# Fitting an antibody to a Burkholderia DUF6566 protein

How does an antibody grip a surface where opposite charges sit side by side? This site on a Burkholderia DUF6566 domain-containing protein mixes acidic, basic and hydrophobic residues across a helix, strands and loops. A side chain that attracts one residue can easily repel its neighbor.

Target sequence: MHASEMFMGHEIRVEATRNERGAWVAHVRIFRDGAPVDLPAPELVTPEWLTCDEALRGGLDQGRIMLKTHDR

Starting antibody Fv: VH: QVQLVQSGAEVKKPGASVKVSCKASGYTFNREFINWMRQAPGQGLEWMGWIYTFNGITTYADKFQGRVTFTLDTSISTAYMELSRLRSDDTAVYYCARENYEIQSGNVFDIWGQGTLVTVSS VL: DVVMTQSPLSLPVTLGQPASISCRSSQSLVYSDGKSYLHWYLQKPGQSPQLLIYEGSNRFSGVPDRFSGSGSGTDFTLKISRVEAEDVGVYYCMQSFGIPPTFGQGTKLEIK

The predicted pose of the binder on its target:
């Protein structure tokens, strides 16, 4: 399950997968002009969601916060 | 017509707290950053931080960390800024603003509230 | 924090004449994407700020073409080709390159 959006000149890409408990987790990657950008993760503990769609949305929101907190 | 409408002017004594509201209309109050700025009389603008309207995640400028709290009431499309332990040098006009997300650089404020004068005097 | 310095602080101008406002930053505002993270606002008397120019040189929607922005690196300029009465107010540059975003101290434009 995948989603993406553009934010602040970057592409936020999210993959949602199920963990061993059957909960959905989001894997967030940030790209600029097709190249990955290494940004600090926003949390130490990965959030879990009940549905794939919630995980995709949550991952997109996490990507926005990563970009908003990035000091250039 | 997209707009941010703020609560009215306040007069406070030193040591008190103030809570300023910022109500959005004309658009969906979701997935956006509401920024807060202030402007002391005759002086420039100072950024205080933002709140993300989806989940309430905040960032505060270091100067205000520990004294300012941003909150939301999404049922009425409203953001709040509360500043505690007020001092006379907190006298300012306080603004909320939203960002224009079509501008790729980010952090560019295209819609501002009308401002709320907070006067702190003994 | 990035320090933003404007000059002049006070700018009396005759109607119909050009005006120029300078903004200098303590570090480069050009990011690896080639964009200048420098923006201009006008605060008219008794009003909240309004966006004029974003990313150094782009006019925001509804801004008259007599306003132009230029510059790169640490030195930026806002120009008004022919000042009108409605242009009175305080002009601020703001950088969004670093956190926190910071503003210049303002340039008050008045009609003399």
């Amino acid at each position: 399950m995948h989603a993406s959006e553009m934010f602040m000149g970057h592409e936020i890409r999210v993959e949602a997968t199920r963990n061993e408990r059957g909960a959905w987790v989001a894997h967030v990657r940030i790209f600029r002009d097709g190249a990955p950008v290494d940004l600090p993760a926003p949390e130490l503990v990965t959030p879990e969601w009940l549905t794939c769609d919630e995980a995709l949305r949550g991952g997109l929101d996490q990507g926005r916060i990563m970009l908003k907190t990035h000091d250039r | 017509q997209v707009q941010l409408v703020q609560s009215g002017a306040e007069v406070k004594k030193p040591g008190a707290s103030v809570k300023v509201s910022c109500k959005a209309s004309g658009y969906t109050f979701n997935r956006e950053f509401i920024n807060w700025m202030r402007q002391a009389p005759g002086q420039g603008l100072e950024w205080m931080g933002w709140i993300y309207t989806f989940n309430g995640i905040t960032t505060y400028a270091d100067k205000f960390q520990g004294r300012v709290t941003f909150t939301l009431d999404t049922s009425i499309s409203t953001a709040y800024m509360e500043l505690s332990r007020l001092r006379s040098d907190d006298t300012a006009v306080y603004y909320c603003a939203r960002e224009n997300y079509e501008i790729q650089s980010g952090n560019v404020f295209d819609i501002w509230g009308q401002g709320t004068l907070v006067t702190v005097s003994s | 924090d990035v320090v933003m310095t404007q000059s002049p602080l006070s700018l009396p101008v005759t109607l119909g004449q050009p005006a120029s406002i300078s903004c200098r930053s303590s570090q480069s505002l050009v990011y690896s994407d080639g964009k200048s993270y420098l923006h201009w606002y006008l605060q008219k008397p008794g009003q909240s700020p309004q966006l004029l120019i974003y990313e150094g040189s782009n006019r925001f929607s509804g801004v008259p073409d007599r306003f132009s922005g230029s510059g790169s690196g640490t030195d930026f300029t806002l120009k008004i080709s022919r000042v009108e009465a409605e242009d009175v107010g305080v002009y601020y540059c703001m950088q969004s390159f670093g956190i926190p975003p910071t503003f210049g101290q303002g340039t008050k434009l008045e009609i003399k």

All structures and outcomes here come from a structural model, so they are plausible predictions that no experiment has checked. Antibody residues carry H: or L: for the heavy or light chain, and target residues have no prefix. Numbering is sequential along each chain. Each design is compared with the parent sequence, the best one up to that point.

## The target helix and its tail

Problem: What does L:Y37D do in the first light-chain loop?

Solution: Predicted binding is about the same, and the parent sequence stays. L:Tyr37 rests against Arg72 at the target's tail. Aspartate keeps that contact and adds a salt bridge, so charge pairing may make up for the missing ring.

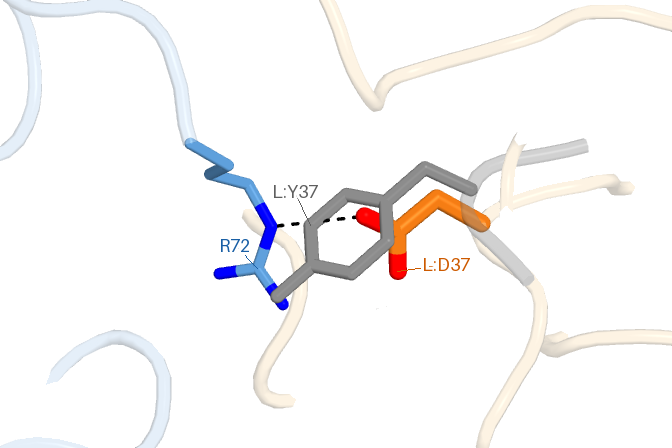
L:Y37D beside Arg72, with the old side chain gray, the new one orange and the target's residues blue. Only one of the repeated predictions is pictured each time, with dashes for its possible hydrogen bonds; the text goes by what most predictions agree on, which may be fewer bonds.

Problem: How does H:R31D + H:F33D + H:E99D + L:S32Q fare?

Solution: It comes out far behind in the prediction and is dropped. In the parent sequence, H:Arg31 pairs with Glu5 and Asp61, H:Phe33 covers Phe7, Arg64, Ile65 and Lys68, H:Glu99 pairs with Lys68, and L:Ser32 hydrogen-bonds to Arg32. The variant cannot be placed reliably, so its contacts are unknown, and no single replacement can be blamed.

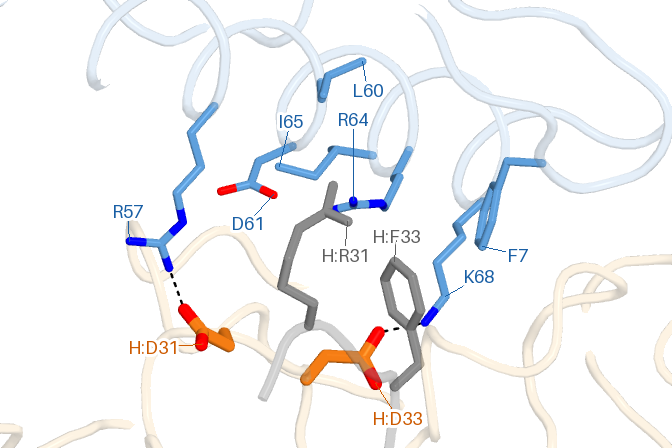
H:R31D + H:F33D near Phe7, Arg57, Asp61, Arg64, Ile65 and Lys68.

Problem: What follows from H:E102A in the third heavy-chain loop?

Solution: It is predicted to improve binding and joins the parent sequence. Neither side chain holds a steady contact with the target, but the antibody shifts. H:Gln104 gains contact with Met6 and a backbone-to-backbone hydrogen bond with Met8, and H:Tyr101 meets Arg64. H:Arg31 loses its bonds to Glu5 and Arg64 but also escapes the latter's positive charge. The benefit appears to be indirect.

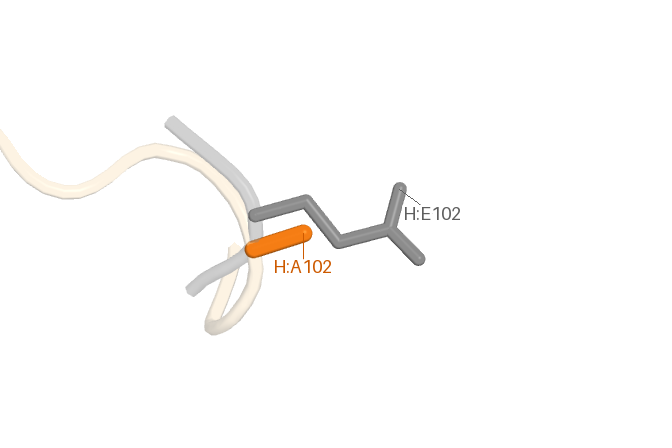
H:E102A, with the old binder laid onto the new pose and no target residue near enough to draw.

## The first light-chain loop

Problem: How does valine compare with tyrosine in L:Y37V?

Solution: Predicted binding is weaker, so tyrosine stays. Its ring lies against Arg72, and it now hydrogen-bonds to the Gly9 backbone. Valine does neither, and L:Tyr31 also loses its bond to Arg32. Since aspartate is tolerated in the earlier parent sequence, engaging Arg72 may matter more than being aromatic.

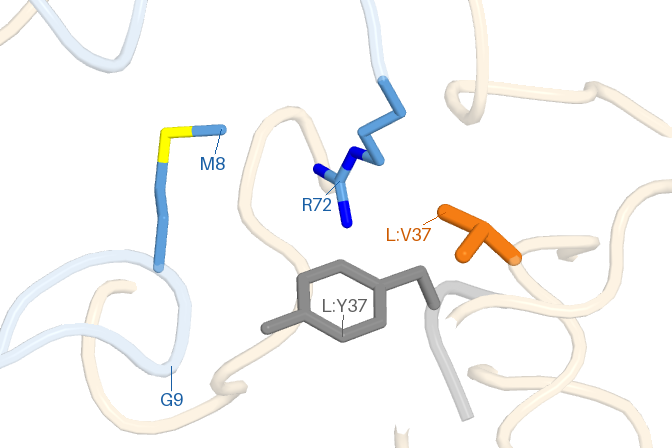
L:Y37V with Met8, Gly9 and Arg72.

Problem: What is the net effect of H:R31P + H:I57P + L:Y31R + L:S32N?

Solution: The prediction is essentially level, and none is kept. H:Pro31 gives up the Asp61 salt bridge for contact with Arg57, while H:Pro57 still touches Ile65. L:Arg31 trades tyrosine's contacts with Gly9, His10, Arg32 and Arg72 for Met8 and a salt bridge to Asp71. L:Asn32 bonds to Gly9 and Asp33 instead of Arg32. Gains and losses may cancel.

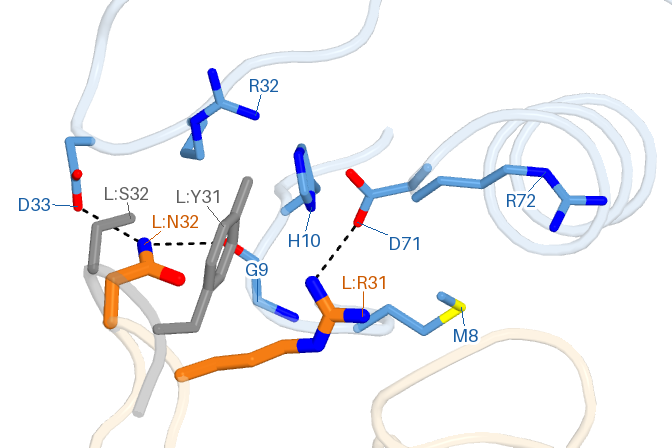
L:Y31R + L:S32N among Met8, Gly9, Arg32, Asp33, Asp71 and Arg72.

## The third heavy-chain loop and its neighbors

Problem: What happens when H:Y101R exchanges a ring for a positive charge?

Solution: The modelled interaction gets stronger, and arginine is carried forward. Tyrosine hydrogen-bonds to Glu5 and leans on Arg64. Arginine instead forms a salt bridge with Asp61 and a backbone hydrogen bond to Arg64. Attraction to the local acids plausibly outweighs repulsion from Arg64.

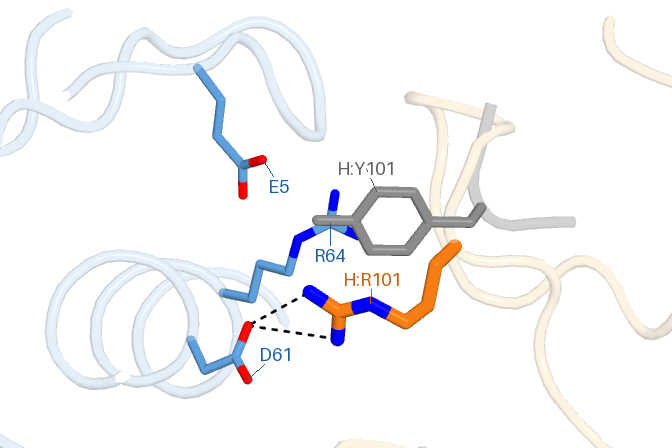
H:Y101R with Glu5, Asp61 and Arg64.

Problem: Where does H:N55T + H:N100D + H:N107D + L:G98S land?

Solution: It comes out ahead in the prediction and becomes the parent sequence. H:Asp107 turns a hydrogen bond with Lys68 into a salt bridge, joining H:Glu99 at that lysine. L:Ser98 hydrogen-bonds to Asp71, which glycine only grazes, and the L:Ile99 backbone now bonds there too. H:Thr55 trades a bond to Glu43 for contact with Ile65, while position H:100 has no stable partner before or after. H:Arg101 switches from Asp61 to Glu5. These replacements arrive together, so the credit cannot be divided.

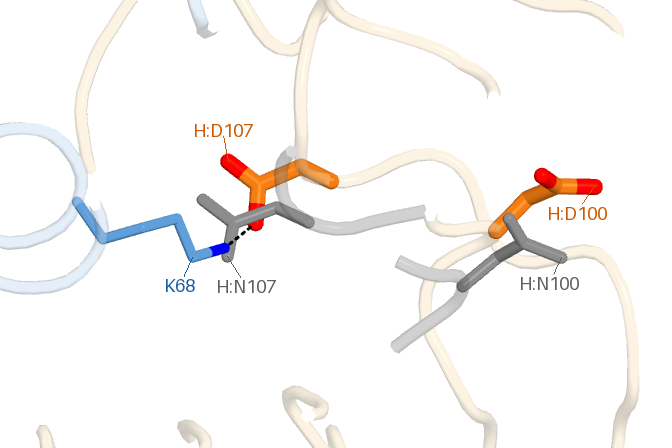
H:N107D + H:N100D shown with Lys68.

Problem: What does proline do to this loop in H:Q104P?

Solution: Predicted binding hardly moves, and glutamine stays. Contact with Met6 disappears, but the backbone hydrogen bond with Met8 survives. The main chain may matter more here than the side chain.

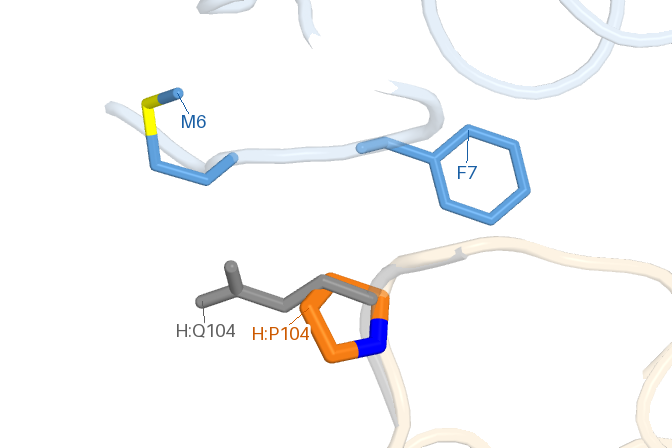
H:Q104P beside Met6 and Phe7.

Problem: How does H:F33I + H:D107G + L:Y31F + L:S98G compare?

Solution: It is predicted to diminish binding sharply and is discarded. H:Ile33 keeps Ile65 and Lys68 but misses Arg64. The glycines remove the H:Asp107 salt bridge to Lys68 and the L:Ser98 bond to Asp71. L:Phe31 preserves the ring's packing but lacks the hydroxyl, and the bonds to His10 and Arg32 vanish. The combined loss of polar contacts is a likely cause.

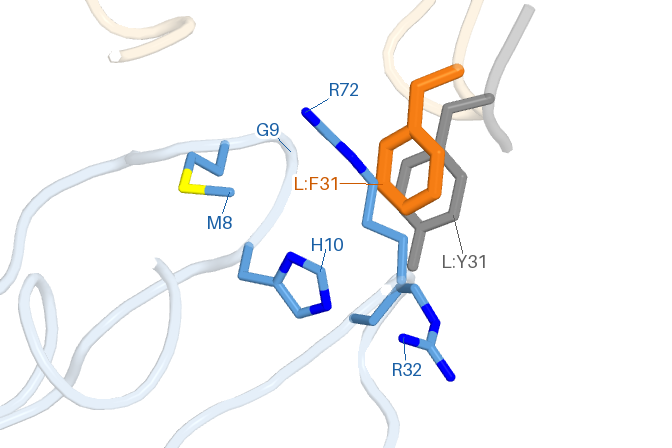
L:Y31F with Met8, Gly9, His10, Arg32 and Arg72.

## Along the helix to the third light-chain loop

Problem: Does H:F54I, in the second heavy-chain loop, change anything?

Solution: The modelled interaction is about as strong as before, and phenylalanine remains. Its ring only brushes Trp49 and Asp61, whereas isoleucine settles against Asp61. With so little contact, the ring probably contributes little.

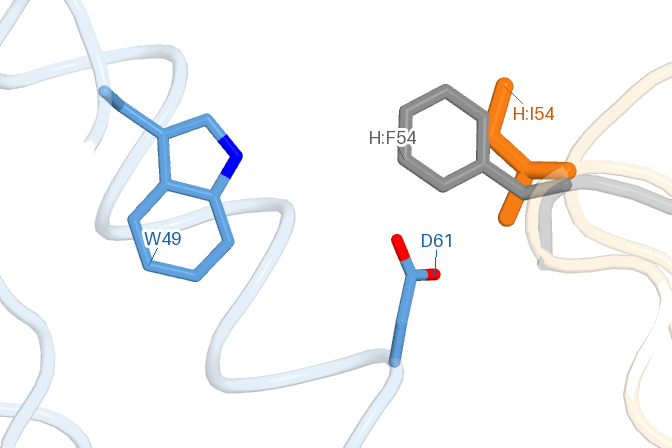
H:F54I near Trp49 and Asp61.

Problem: What comes of the longer side chain in L:S96R?

Solution: The replacement is predicted to impair binding and is not kept. Arginine retains serine's backbone bond to Arg72 and adds hydrogen bonds to the backbones of Lys68 and His70. However, it brings positive charge close to Lys68 and Arg72, and that repulsion may cost more than the new bonds repay.

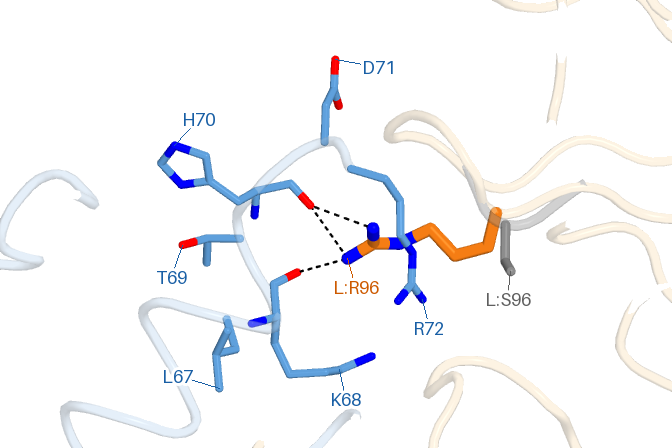
L:S96R with Lys68, His70 and Arg72, the old binder laid onto the new pose.

Problem: How does an aromatic ring sit in the same loop, with L:I99Y?

Solution: This design comes out behind in the prediction, so isoleucine stays. L:Ile99 nestles against Thr69, His70 and Asp71, and its backbone bonds to Asp71. Tyrosine abandons these for Lys68, suggesting that the ring fits poorly in isoleucine's niche.

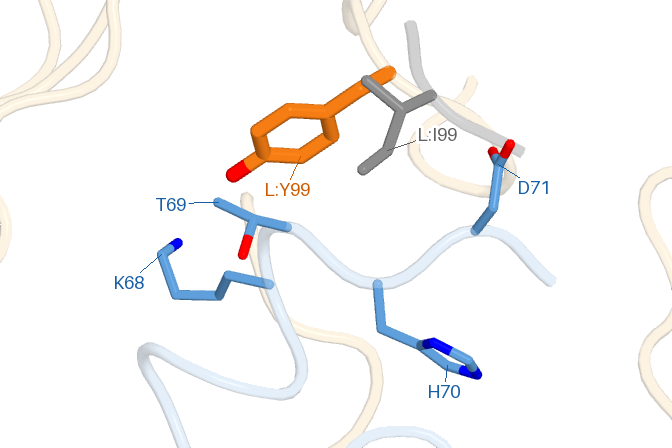
L:I99Y with Lys68, Thr69, His70 and Asp71.

## Heavy-chain contacts with helix and strand

Problem: What does a neutral amide do in H:R31N?

Solution: The modelled interaction gets weaker, and arginine is retained. H:Arg31 lies against Arg57 and Asp61 and forms a salt bridge with the latter. Asparagine offers only a hydrogen bond to Asp61. H:Arg101 moves from Glu5 to Asp61, apparently without making up the difference.

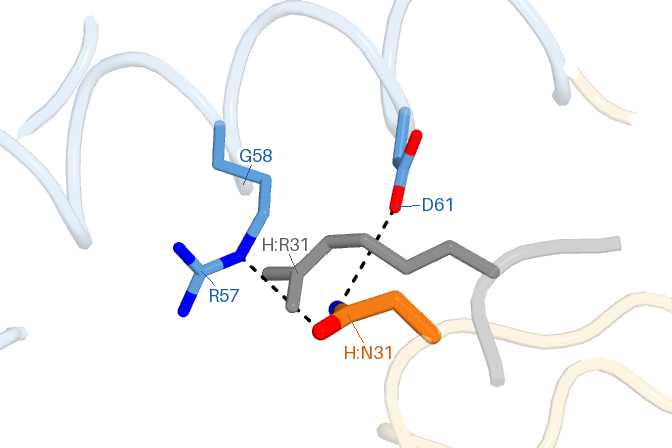
H:R31N beside Arg57, Gly58 and Asp61.

Problem: Are arginine and lysine interchangeable in H:R101K?

Solution: Predicted binding is roughly unchanged, and the parent sequence stands. Lysine loses the Glu5 salt bridge and the Arg64 contact and finds no lasting partner. Those contacts therefore seem dispensable. The earlier gain here may reflect general positive charge or the removal of tyrosine, but the contacts do not settle it.

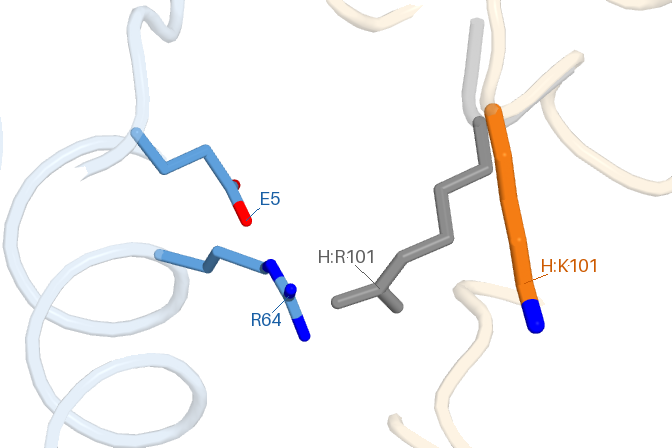
H:R101K with Glu5 and Arg64.

Problem: What about the same exchange in H:R31K?

Solution: Predicted binding is much weaker, so arginine stays. Lysine loses the packing and the Asp61 salt bridge yet remains near positive Arg57. It seems to keep the repulsion without the reward, which could explain why it fares worse than neutral asparagine.

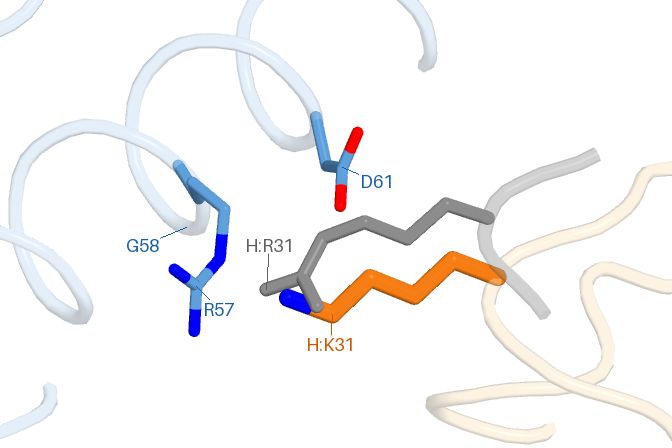
H:R31K beside Arg57, Gly58 and Asp61.

Problem: What does added bulk do in H:S105Y?

Solution: It is predicted to impair binding severely and is set aside. Serine only skims Met8 and Arg72, while tyrosine presses against Met8 and Gly9. Some helix contacts appear, but H:Gln104 loses Met6, and H:Arg101 loses Glu5 and its packing against Arg64. Similar losses are tolerated in other designs, so the contacts do not explain a drop this large. The ring may strain the loop.

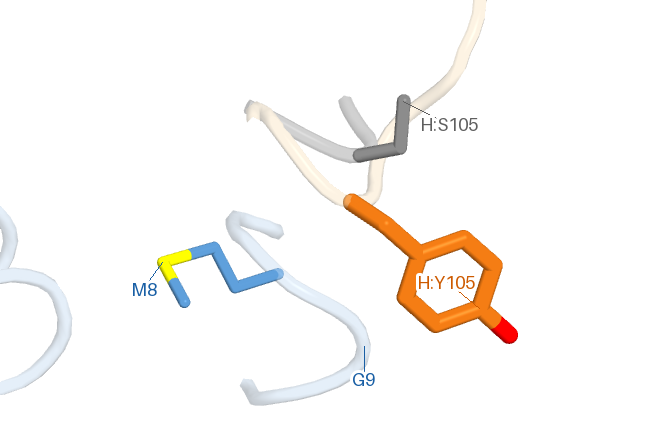
H:S105Y next to Met8 and Gly9.

Problem: How does H:R31Y + H:F33Q + H:E99Y + L:D33Q turn out?

Solution: The modelled interaction gets far weaker, and the parent sequence is kept. The replaced residues supply salt bridges to Asp61 and Lys68, an aromatic ring against the helix and contact with Gly9. No dependable bound arrangement emerges. The other design that alters H:Arg31, H:Phe33 and H:Glu99 together behaves likewise, hinting that this group anchors the antibody.

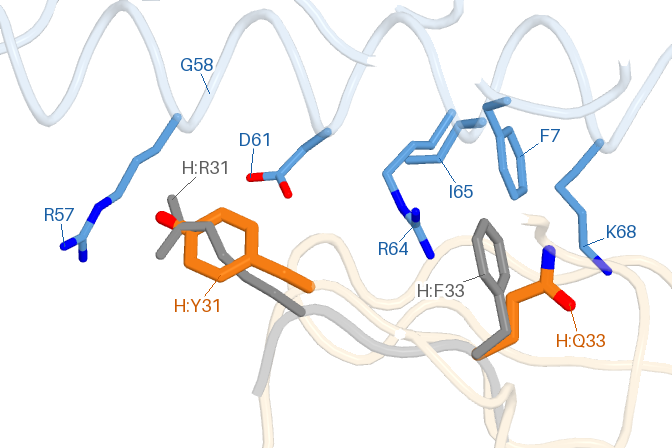
H:R31Y + H:F33Q laid onto the earlier design's pose, near Phe7, Arg57, Asp61, Arg64, Ile65 and Lys68.

## The whole interface

The best design carries H:N55T + H:N100D + H:Y101R + H:E102A + H:N107D + L:G98S. It comes out far ahead of the start in the prediction, and its interface is modelled with confidence.

Final sequence: VH: QVQLVQSGAEVKKPGASVKVSCKASGYTFNREFINWMRQAPGQGLEWMGWIYTFTGITTYADKFQGRVTFTLDTSISTAYMELSRLRSDDTAVYYCAREDRAIQSGDVFDIWGQGTLVTVSS VL: DVVMTQSPLSLPVTLGQPASISCRSSQSLVYSDGKSYLHWYLQKPGQSPQLLIYEGSNRFSGVPDRFSGSGSGTDFTLKISRVEAEDVGVYYCMQSFSIPPTFGQGTKLEIK

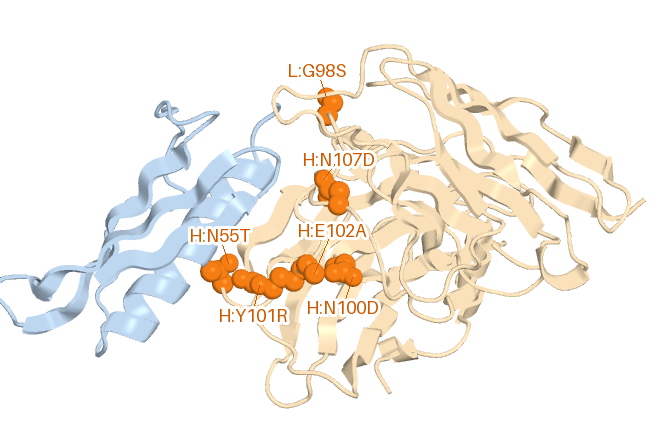
The final complex, with the target pale blue, the binder pale orange and side chains that differ from the start as orange spheres.

On the helix, the predictions favor precisely placed charges: acids at H:99 and H:107 for Lys68, and arginine at H:31 for Asp61. Neither lysine nor asparagine substitutes for that arginine, although proline is tolerated in one combination. H:Phe33, H:Trp50 and H:Tyr52 provide aromatic cover around Ile65 and Lys68.

At the target's loops and tail, they favor hydrogen-bonding side chains such as L:Tyr31 and L:Ser98, a residue at L:37 that engages Arg72, and isoleucine over tyrosine at L:99. In the third heavy-chain loop, they prefer alanine to glutamate at H:102 and accept either arginine or lysine at H:101. Positions H:54 and H:104 allow some latitude.

The predictions argue against positive charge at L:96, a bulky ring at H:105, and stripping several helix contacts at once. Beside this target's basic residues, they favor a positive side chain mainly where an acid is within reach.